Substitutions in a minibinder against Protein insensitive

The target is Protein insensitive from Eumeta variegata.

Target sequence: MVPIGTGTTLVPKEVYSKINWKSYTMATRKLLMAVFSRRTLATHSLTGKASPAFLSKPAKLCLDPEKVSDIVMTVTANSHVKGSLVRSAITTKCADENKMLKLQMQKKQRQRTLEASAADKDLQEGAAAEVTSE

Starting binder sequence: QRFLRNRRFQRIARRYFRRFYRRYRRYLNGGDDDDDDDDDDDEEFEELLDGLDQEEQDFLFTYFENYFDEYLDRRYRRG

A model of the two together, with the target as the first chain:
């Protein structure tokens, strides 16, 4: 494990050694995946706040600010970009993971609907066969 | 003038939306999210973001977090 930023956040050595610092977006995304689970990224956000522009939408959970700060610090130092740009990449990664979670949920729902329809058809065919045997 | 009508905010929003939609289209075509490189000429984007104070940046990131979530809820609404 390799400490990053303040040293309280740890990243697997094999992941850290393969980071392409020439791309701040790839570096940010690799560090996020090393520090947080995909489910956490999909259900959390950078600020964890509701927006006045979306009054009916509840606030999301906030990513651990200490770990986020360590990631931002590490990427800015190695990729030579400002922290605001790194934070923009964090926001985009969270949106991408939420997208993938929602697509997975939609796919599972469609599969369950198809399986239920097939079971209903089998029951109908059985009932029809029983009637016609008379 | 409201921050959402601000020319700087609109330019930032345009770049965010372009990057979001590009990655979305790439994903639909079987692309791997972990291997994507979206660092197309971001010098102007960085300058635009740096022109915002901390309160403005907080509003901006909060806005886009909620915008993308609402967009995805509408597109992939369960049921």
């Amino acid at each position: 494990m390799v400490p990053i930023g303040t040293g309280t956040t740890l990243v697997p050595k094999e992941v850290y050694s393969k980071i392409n610092w020439k791309s701040y977006t790839m570096a940010t995304r690799k560090l996020l995946m090393a520090v947080f689970s995909r489910r956490t990224l999909a259900t959390h956000s950078l600020t964890g706040k509701a927006s006045p522009a979306f009054l009916s939408k509840p606030a999301k959970l906030c990513l651990d600010p200490e770990k986020v700060s360590d990631i931002v610090m590490t990427v800015t130092a190695n990729s030579h970009v400002k922290g605001s740009l790194v934070r923009s990449a964090i926001t985009t990664k969270c949106a991408d993971e939420n997208k993938m979670l929602k697509l997975q949920m939609q796919k599972k729902q469609r599969q369950r609907t198809l399986e239920a329809s097939a079971a209903d058809k089998d029951l109908q065919e059985g009932a029809a066969a029983e009637v016609t045997s008379e | 003038q409201r921050f959402l009508r601000n020319r700087r905010f609109q330019r930032i929003a345009r770049r965010y939306f372009r990057r979001f939609y590009r990655r979305y289209r790439r994903y639909l075509n079987g692309g791997d999210d972990d291997d994507d490189d979206d660092d197309d000429d971001d010098e102007e984007f960085e300058e635009l973001l740096d022109g915002l104070d901390q309160e403005e940046q907080d509003f901006l990131f909060t806005y886009f977090e909620n915008y993308f979530d609402e967009y995805l809820d509408r597109r992939y609404r369960r049921g």

Every structure and every effect on binding described here comes from computation, not from experiment.

Under R23L/L49A, predicted binding to the target is far worse. The mutant has no reliable pose, so only the old contacts offer clues. Binder R23 lies against the like-charged target R29, and binder L49 rests on target S84 and L85. Alanine would leave that patch less covered, but either substitution could be responsible.

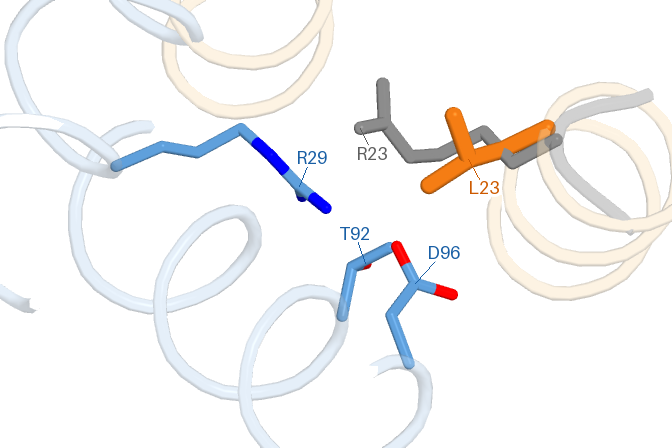
R23L laid onto the earlier pose near target R29, T92 and D96, with the old side chain gray, the new one orange and target residues blue. Throughout, dashed lines are the polar contacts of just the one model drawn; the text goes by what most predictions agree on, which may be fewer bonds.

Taken on its own, D35N appears to favor binding in the prediction. D35, in the binder's acidic loop, has no steady partner, whereas asparagine hydrogen-bonds to target K30. That bond may explain the gain, and the mutant becomes the working design.

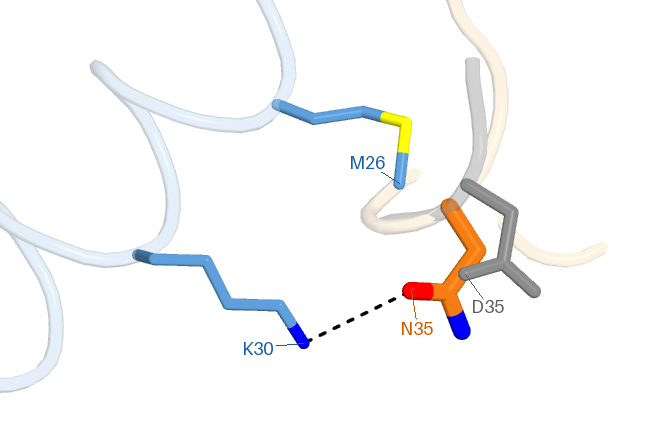
D35N with target M26 and K30.

The binder is next altered by L49F/D69E, and its predicted grip is loosened. F49, in the second helix, touches target S84 but no longer L85. E69, in the third helix, keeps salt bridges to target K57 and K60 but loses K102. The pose shifts, and neither substitution is kept.

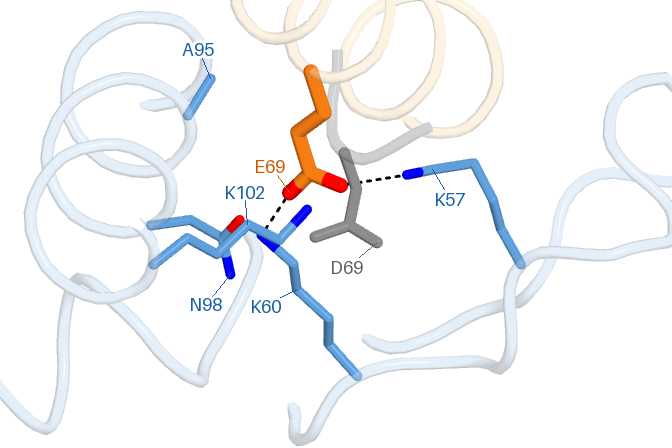
D69E with target K57, K60, A95, N98 and K102.

If R25K/D69M is engineered into the working design, the target is expected to find it a far looser partner. No dependable pose emerges. Binder R25 has no steady contact, so suspicion falls on D69M: uncharged methionine cannot form salt bridges with target K57, K60 and K102.

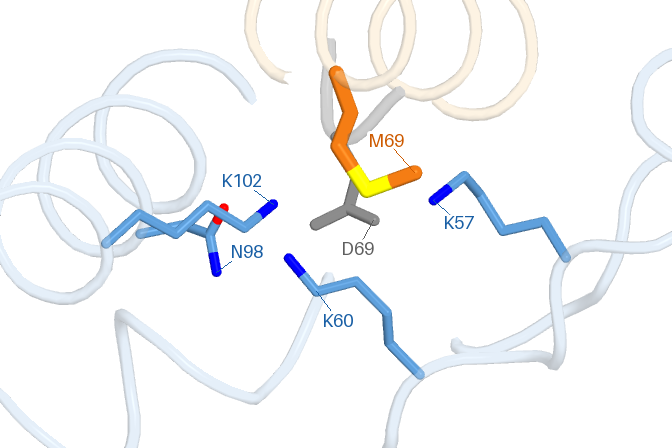
D69M laid onto the earlier pose, with target K57, K60, N98 and K102.

Under Y16F/Y76L, modelled binding is far better, and both substitutions enter the working design. F16, in the first helix, gives up a hydrogen bond to the backbone of target S88 but still sits against S88 and T91. L76, in the third helix, packs against target K102, L103 and Q106 as tyrosine did. Both sites may suit purely nonpolar side chains, though the contacts explain neither the size of the gain nor which substitution supplies it.

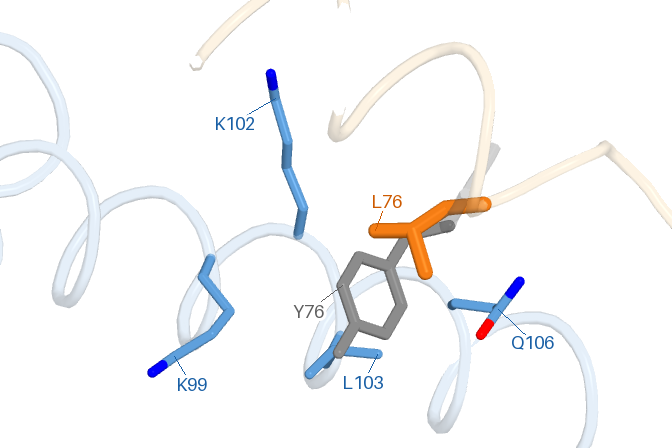
Y76L with target K99, K102, L103 and Q106.

Taken together, Y24F/R77I appears to favor predicted binding. Binder F24 retains the contact with target K99. R77 has no steady partner, but I77 reaches target K102 and M105, and binder D33 also settles against target D96. Isoleucine plausibly adds nonpolar contact while removing a positive charge near a lysine. The pair is carried forward, with the credit undivided.

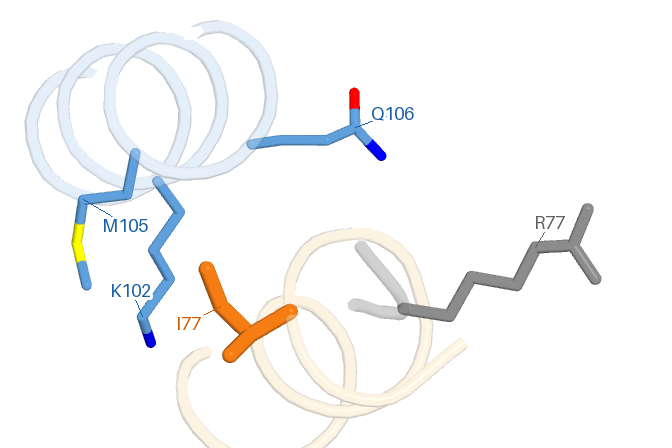
R77I with target K102, M105 and Q106, the old binder laid onto the new pose.

With F20Y/Y67F, the binder's computed grip is loosened. The rings keep their partners, target A95 for position 20 and target F54 for position 67. Elsewhere, binder D69 loses its salt bridge to target K57 and its backbone hydrogen bond to K102. The working design stands.

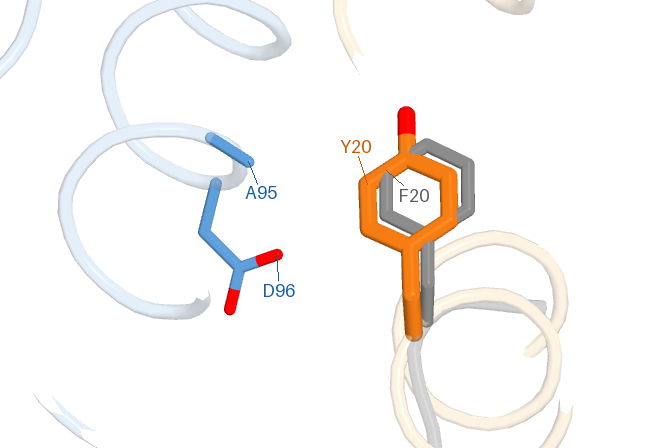
F20Y with target A95 and D96.

Given F20Y alone, the binder is predicted to be a far looser partner. Y20 still lies on target A95, but binder D34 loses its salt bridge to target R38, and D33 leaves target D96. The added hydroxyl may be awkward to bury against a nonpolar alanine. Y67F may have softened the penalty in the previous mutant, though the contacts do not show how.

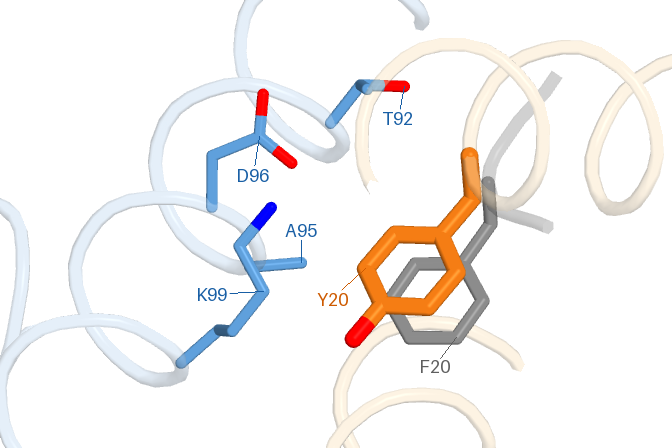
F20Y with target T92, A95, D96 and K99.

Under R23L/Y63R, predicted binding is far worse, and the binder finds no convincing pose. In the working design, R23 forms a salt bridge with target D96 despite the nearby R29, while Y63 covers target A53 and F54. Leucine cannot make that bridge, and arginine puts a charge on a nonpolar patch. Either could be costly.

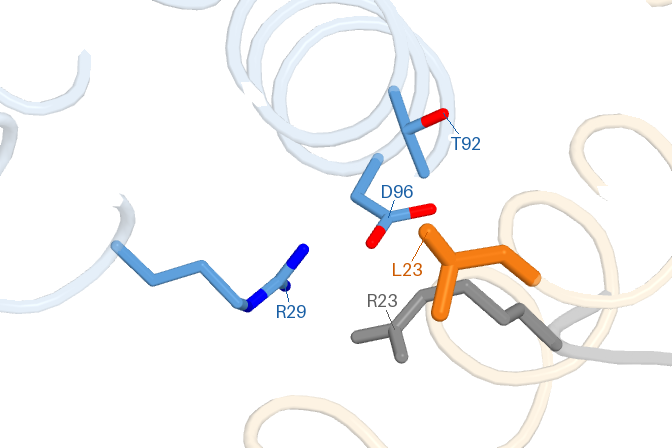
R23L laid onto the earlier pose, with target R29, T92 and D96.

As a pair, D34E/E46Q appears neutral for computed binding and is not adopted. E34 keeps the salt bridge to target K93 and loses those to R29 and R38, but also escapes the like charge of E97, so the effects may offset. Q46 preserves the packing on target K82 and L85 and the hydrogen bond to the K82 backbone, neither of which requires a charge.

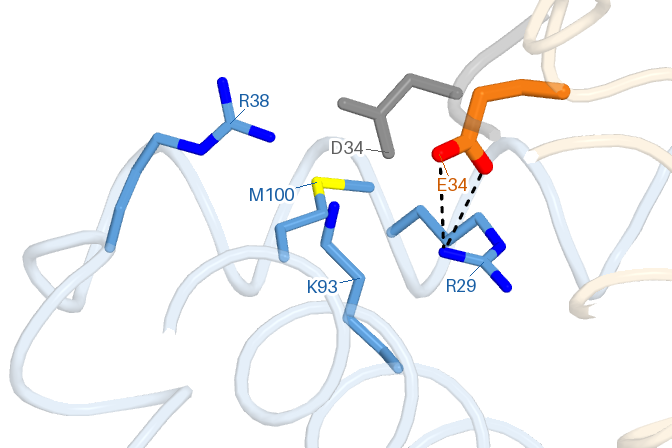
D34E with target R29, R38, K93 and M100.

When L49F/D69E is retried on the current working design, the predicted grip is greatly loosened. F49 now has no steady contact, and E69 again misses target K102. The pose shifts, taking binder F16 off target S88 and T91 and moving binder F20 onto target S84, L85 and S88.

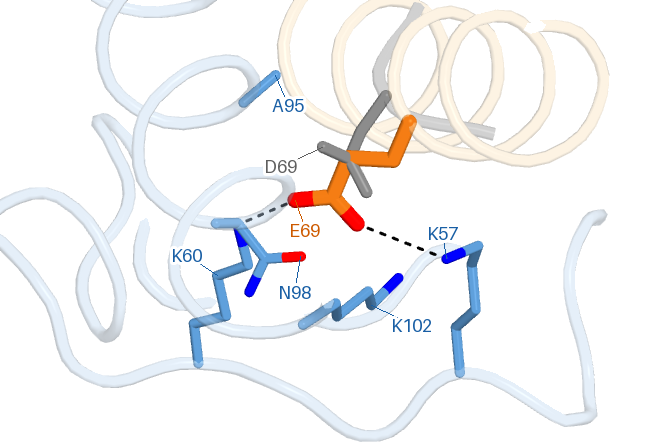
D69E with target K57, K60, A95, N98 and K102, the old binder laid onto the new pose.

If only D69E is introduced, the target is expected to find the binder a far looser partner. Glutamate still pairs with target K57 and K60 and now touches N98, but both the salt bridge and the backbone hydrogen bond to K102 vanish. The charge is unchanged, so one extra methylene probably spoils the fit among these lysines.

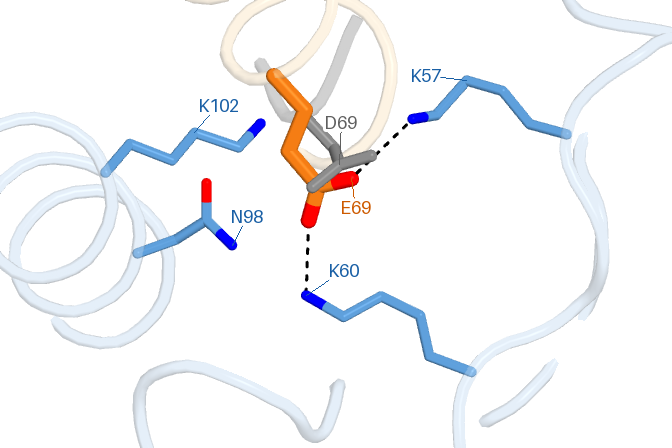
D69E with target K57, K60, N98 and K102.

Under L48G/F61Y, modelled binding is far worse. Binder position 48 has no steady contact before or after. Y61 keeps the packing on target L46, R87 and S88 and even adds a hydrogen bond to the S84 backbone, so these contacts do not explain the loss. Glycine may destabilize the second helix, or the hydroxyl may crowd the site.

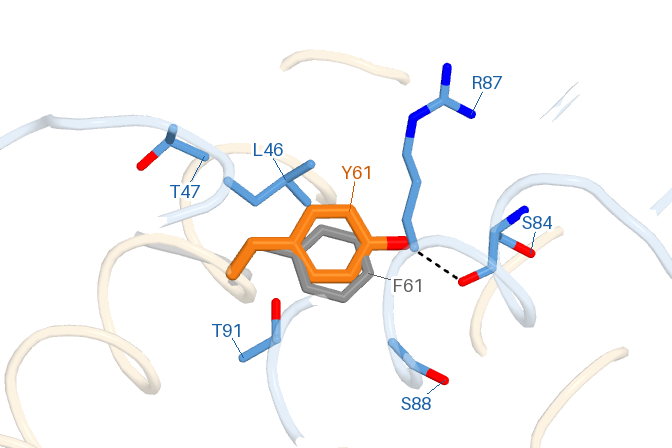
F61Y with target L46, T47, S84, R87, S88 and T91.

In combination, D39W/D69T appears to strongly disfavor predicted binding, and no trustworthy pose results. In the binder's loop, D39 hydrogen-bonds to target S23, T25 and the Y24 backbone, an arrangement that bulky tryptophan is unlikely to preserve. Threonine also removes the charge at 69, so there are two plausible causes.

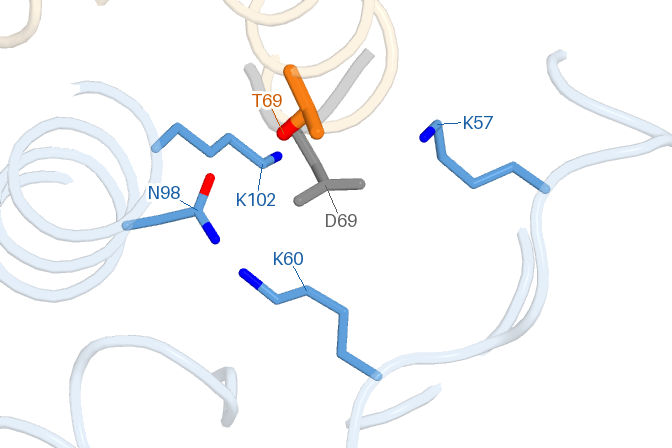
D69T laid onto the earlier pose, with target K57, K60, N98 and K102.

After D38S/D73R, the binder's predicted grip is greatly loosened and its placement is uncertain. Binder D38 only grazes target T25, whereas D73 forms salt bridges with target K57 and K102. Reversing that charge should turn attraction into repulsion, making D73R the likelier cause.

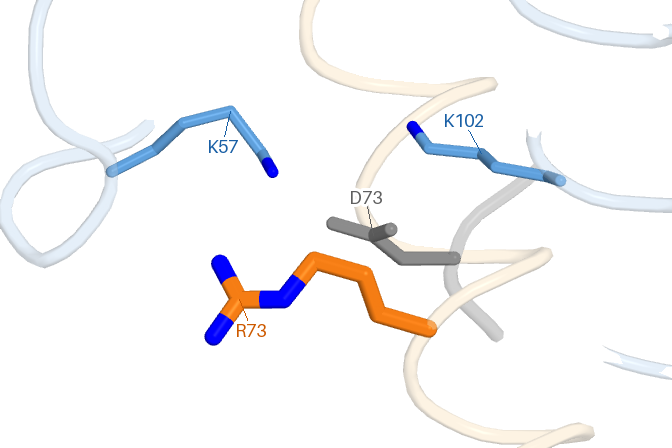
D73R laid onto the earlier pose, with target K57 and K102.

With L49F alone, the binder is expected to be a far looser partner. The ring touches target S84 but loses L85. The pose shifts, separating binder F16 from target S88 and T91 and breaking the hydrogen bond from binder R19 to target Y24. The ring seems too bulky for the place leucine occupies.

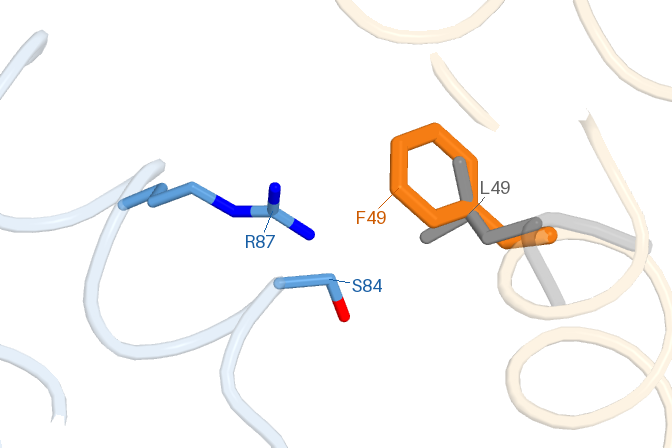
L49F with target S84 and R87, the old binder laid onto the new pose.

Under L49Y/Y67W, computed binding is far worse. W67 stays against target F54, while Y49 keeps target S84 and loses L85. The pose shifts, with the same losses at binder F16 and R19. The resemblance to L49F points to the ring at 49, although W67 may contribute.

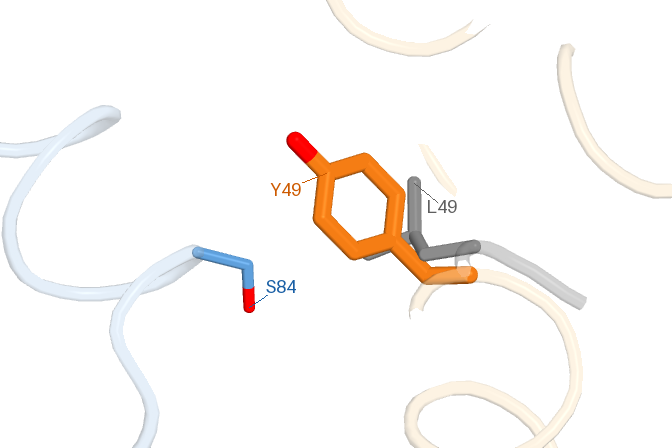
L49Y with target S84, the old binder laid onto the new pose.

Taken on its own, D69N appears to strongly disfavor predicted binding. Asparagine is close to aspartate in size and hydrogen-bonds to target K102, but the salt bridges to K57, K60 and K102 are gone. Binder E70 also loses target K57. Together with D69E, this suggests that the site needs both a negative charge and a short side chain.

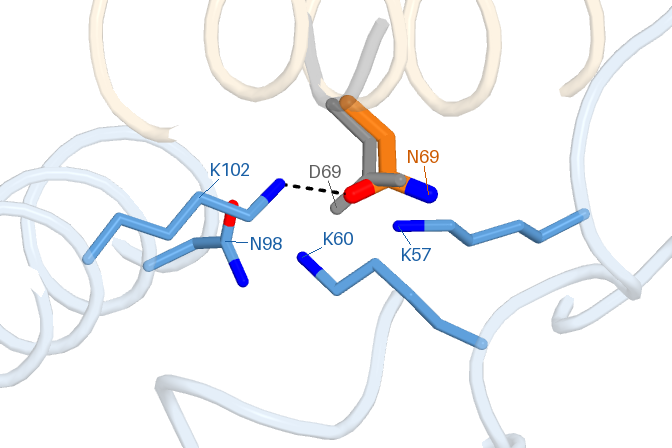
D69N with target K57, K60, N98 and K102.

The best design overall carries Y16F/Y24F/D35N/Y76L/R77I. It is predicted to bind far better than the start, and its interface is modelled with confidence.

Final binder sequence: QRFLRNRRFQRIARRFFRRFYRRFRRYLNGGDDDNDDDDDDDEEFEELLDGLDQEEQDFLFTYFENYFDEYLDRRLIRG

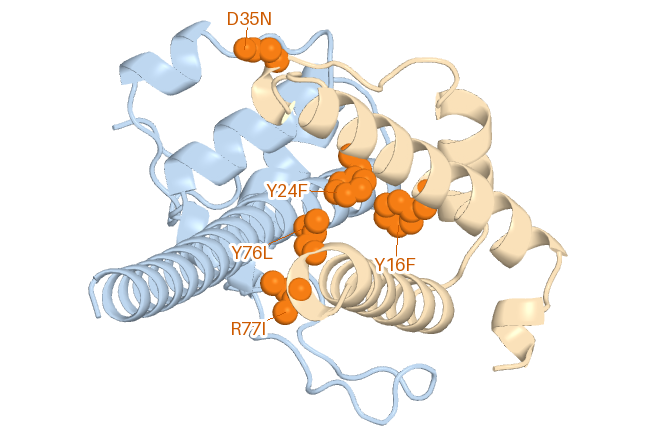
The whole final complex, with the target pale blue, the binder pale orange and side chains that differ from the start as orange spheres.

For this target, the predictions favor acidic side chains facing its lysines K57, K60 and K102. The clearest preference is for aspartate at binder position 69, supported by D73 and E70. In the binder's loop, D34 pairs with target basic residues and D39 hydrogen-bonds to the target's S23 to T25 stretch. Asparagine is favored over aspartate at 35, although its bond to target K30 does not persist in the final model.

The predictions also favor nonpolar side chains of the right size along the target's helices. These are leucine at 49 against S84 and L85, phenylalanine at 20 against A95, and, on evidence from paired substitutions, F16, F24, L76 and I77. Binder R23, F61 and Y63 look worth keeping, though none was changed alone, while position 46 seems to accept glutamine.

The predictions argue against lengthening or neutralizing D69, placing a ring at 49, or adding a hydroxyl at 20. Less directly, they also warn against a positive charge at 73 and glycine in the second helix.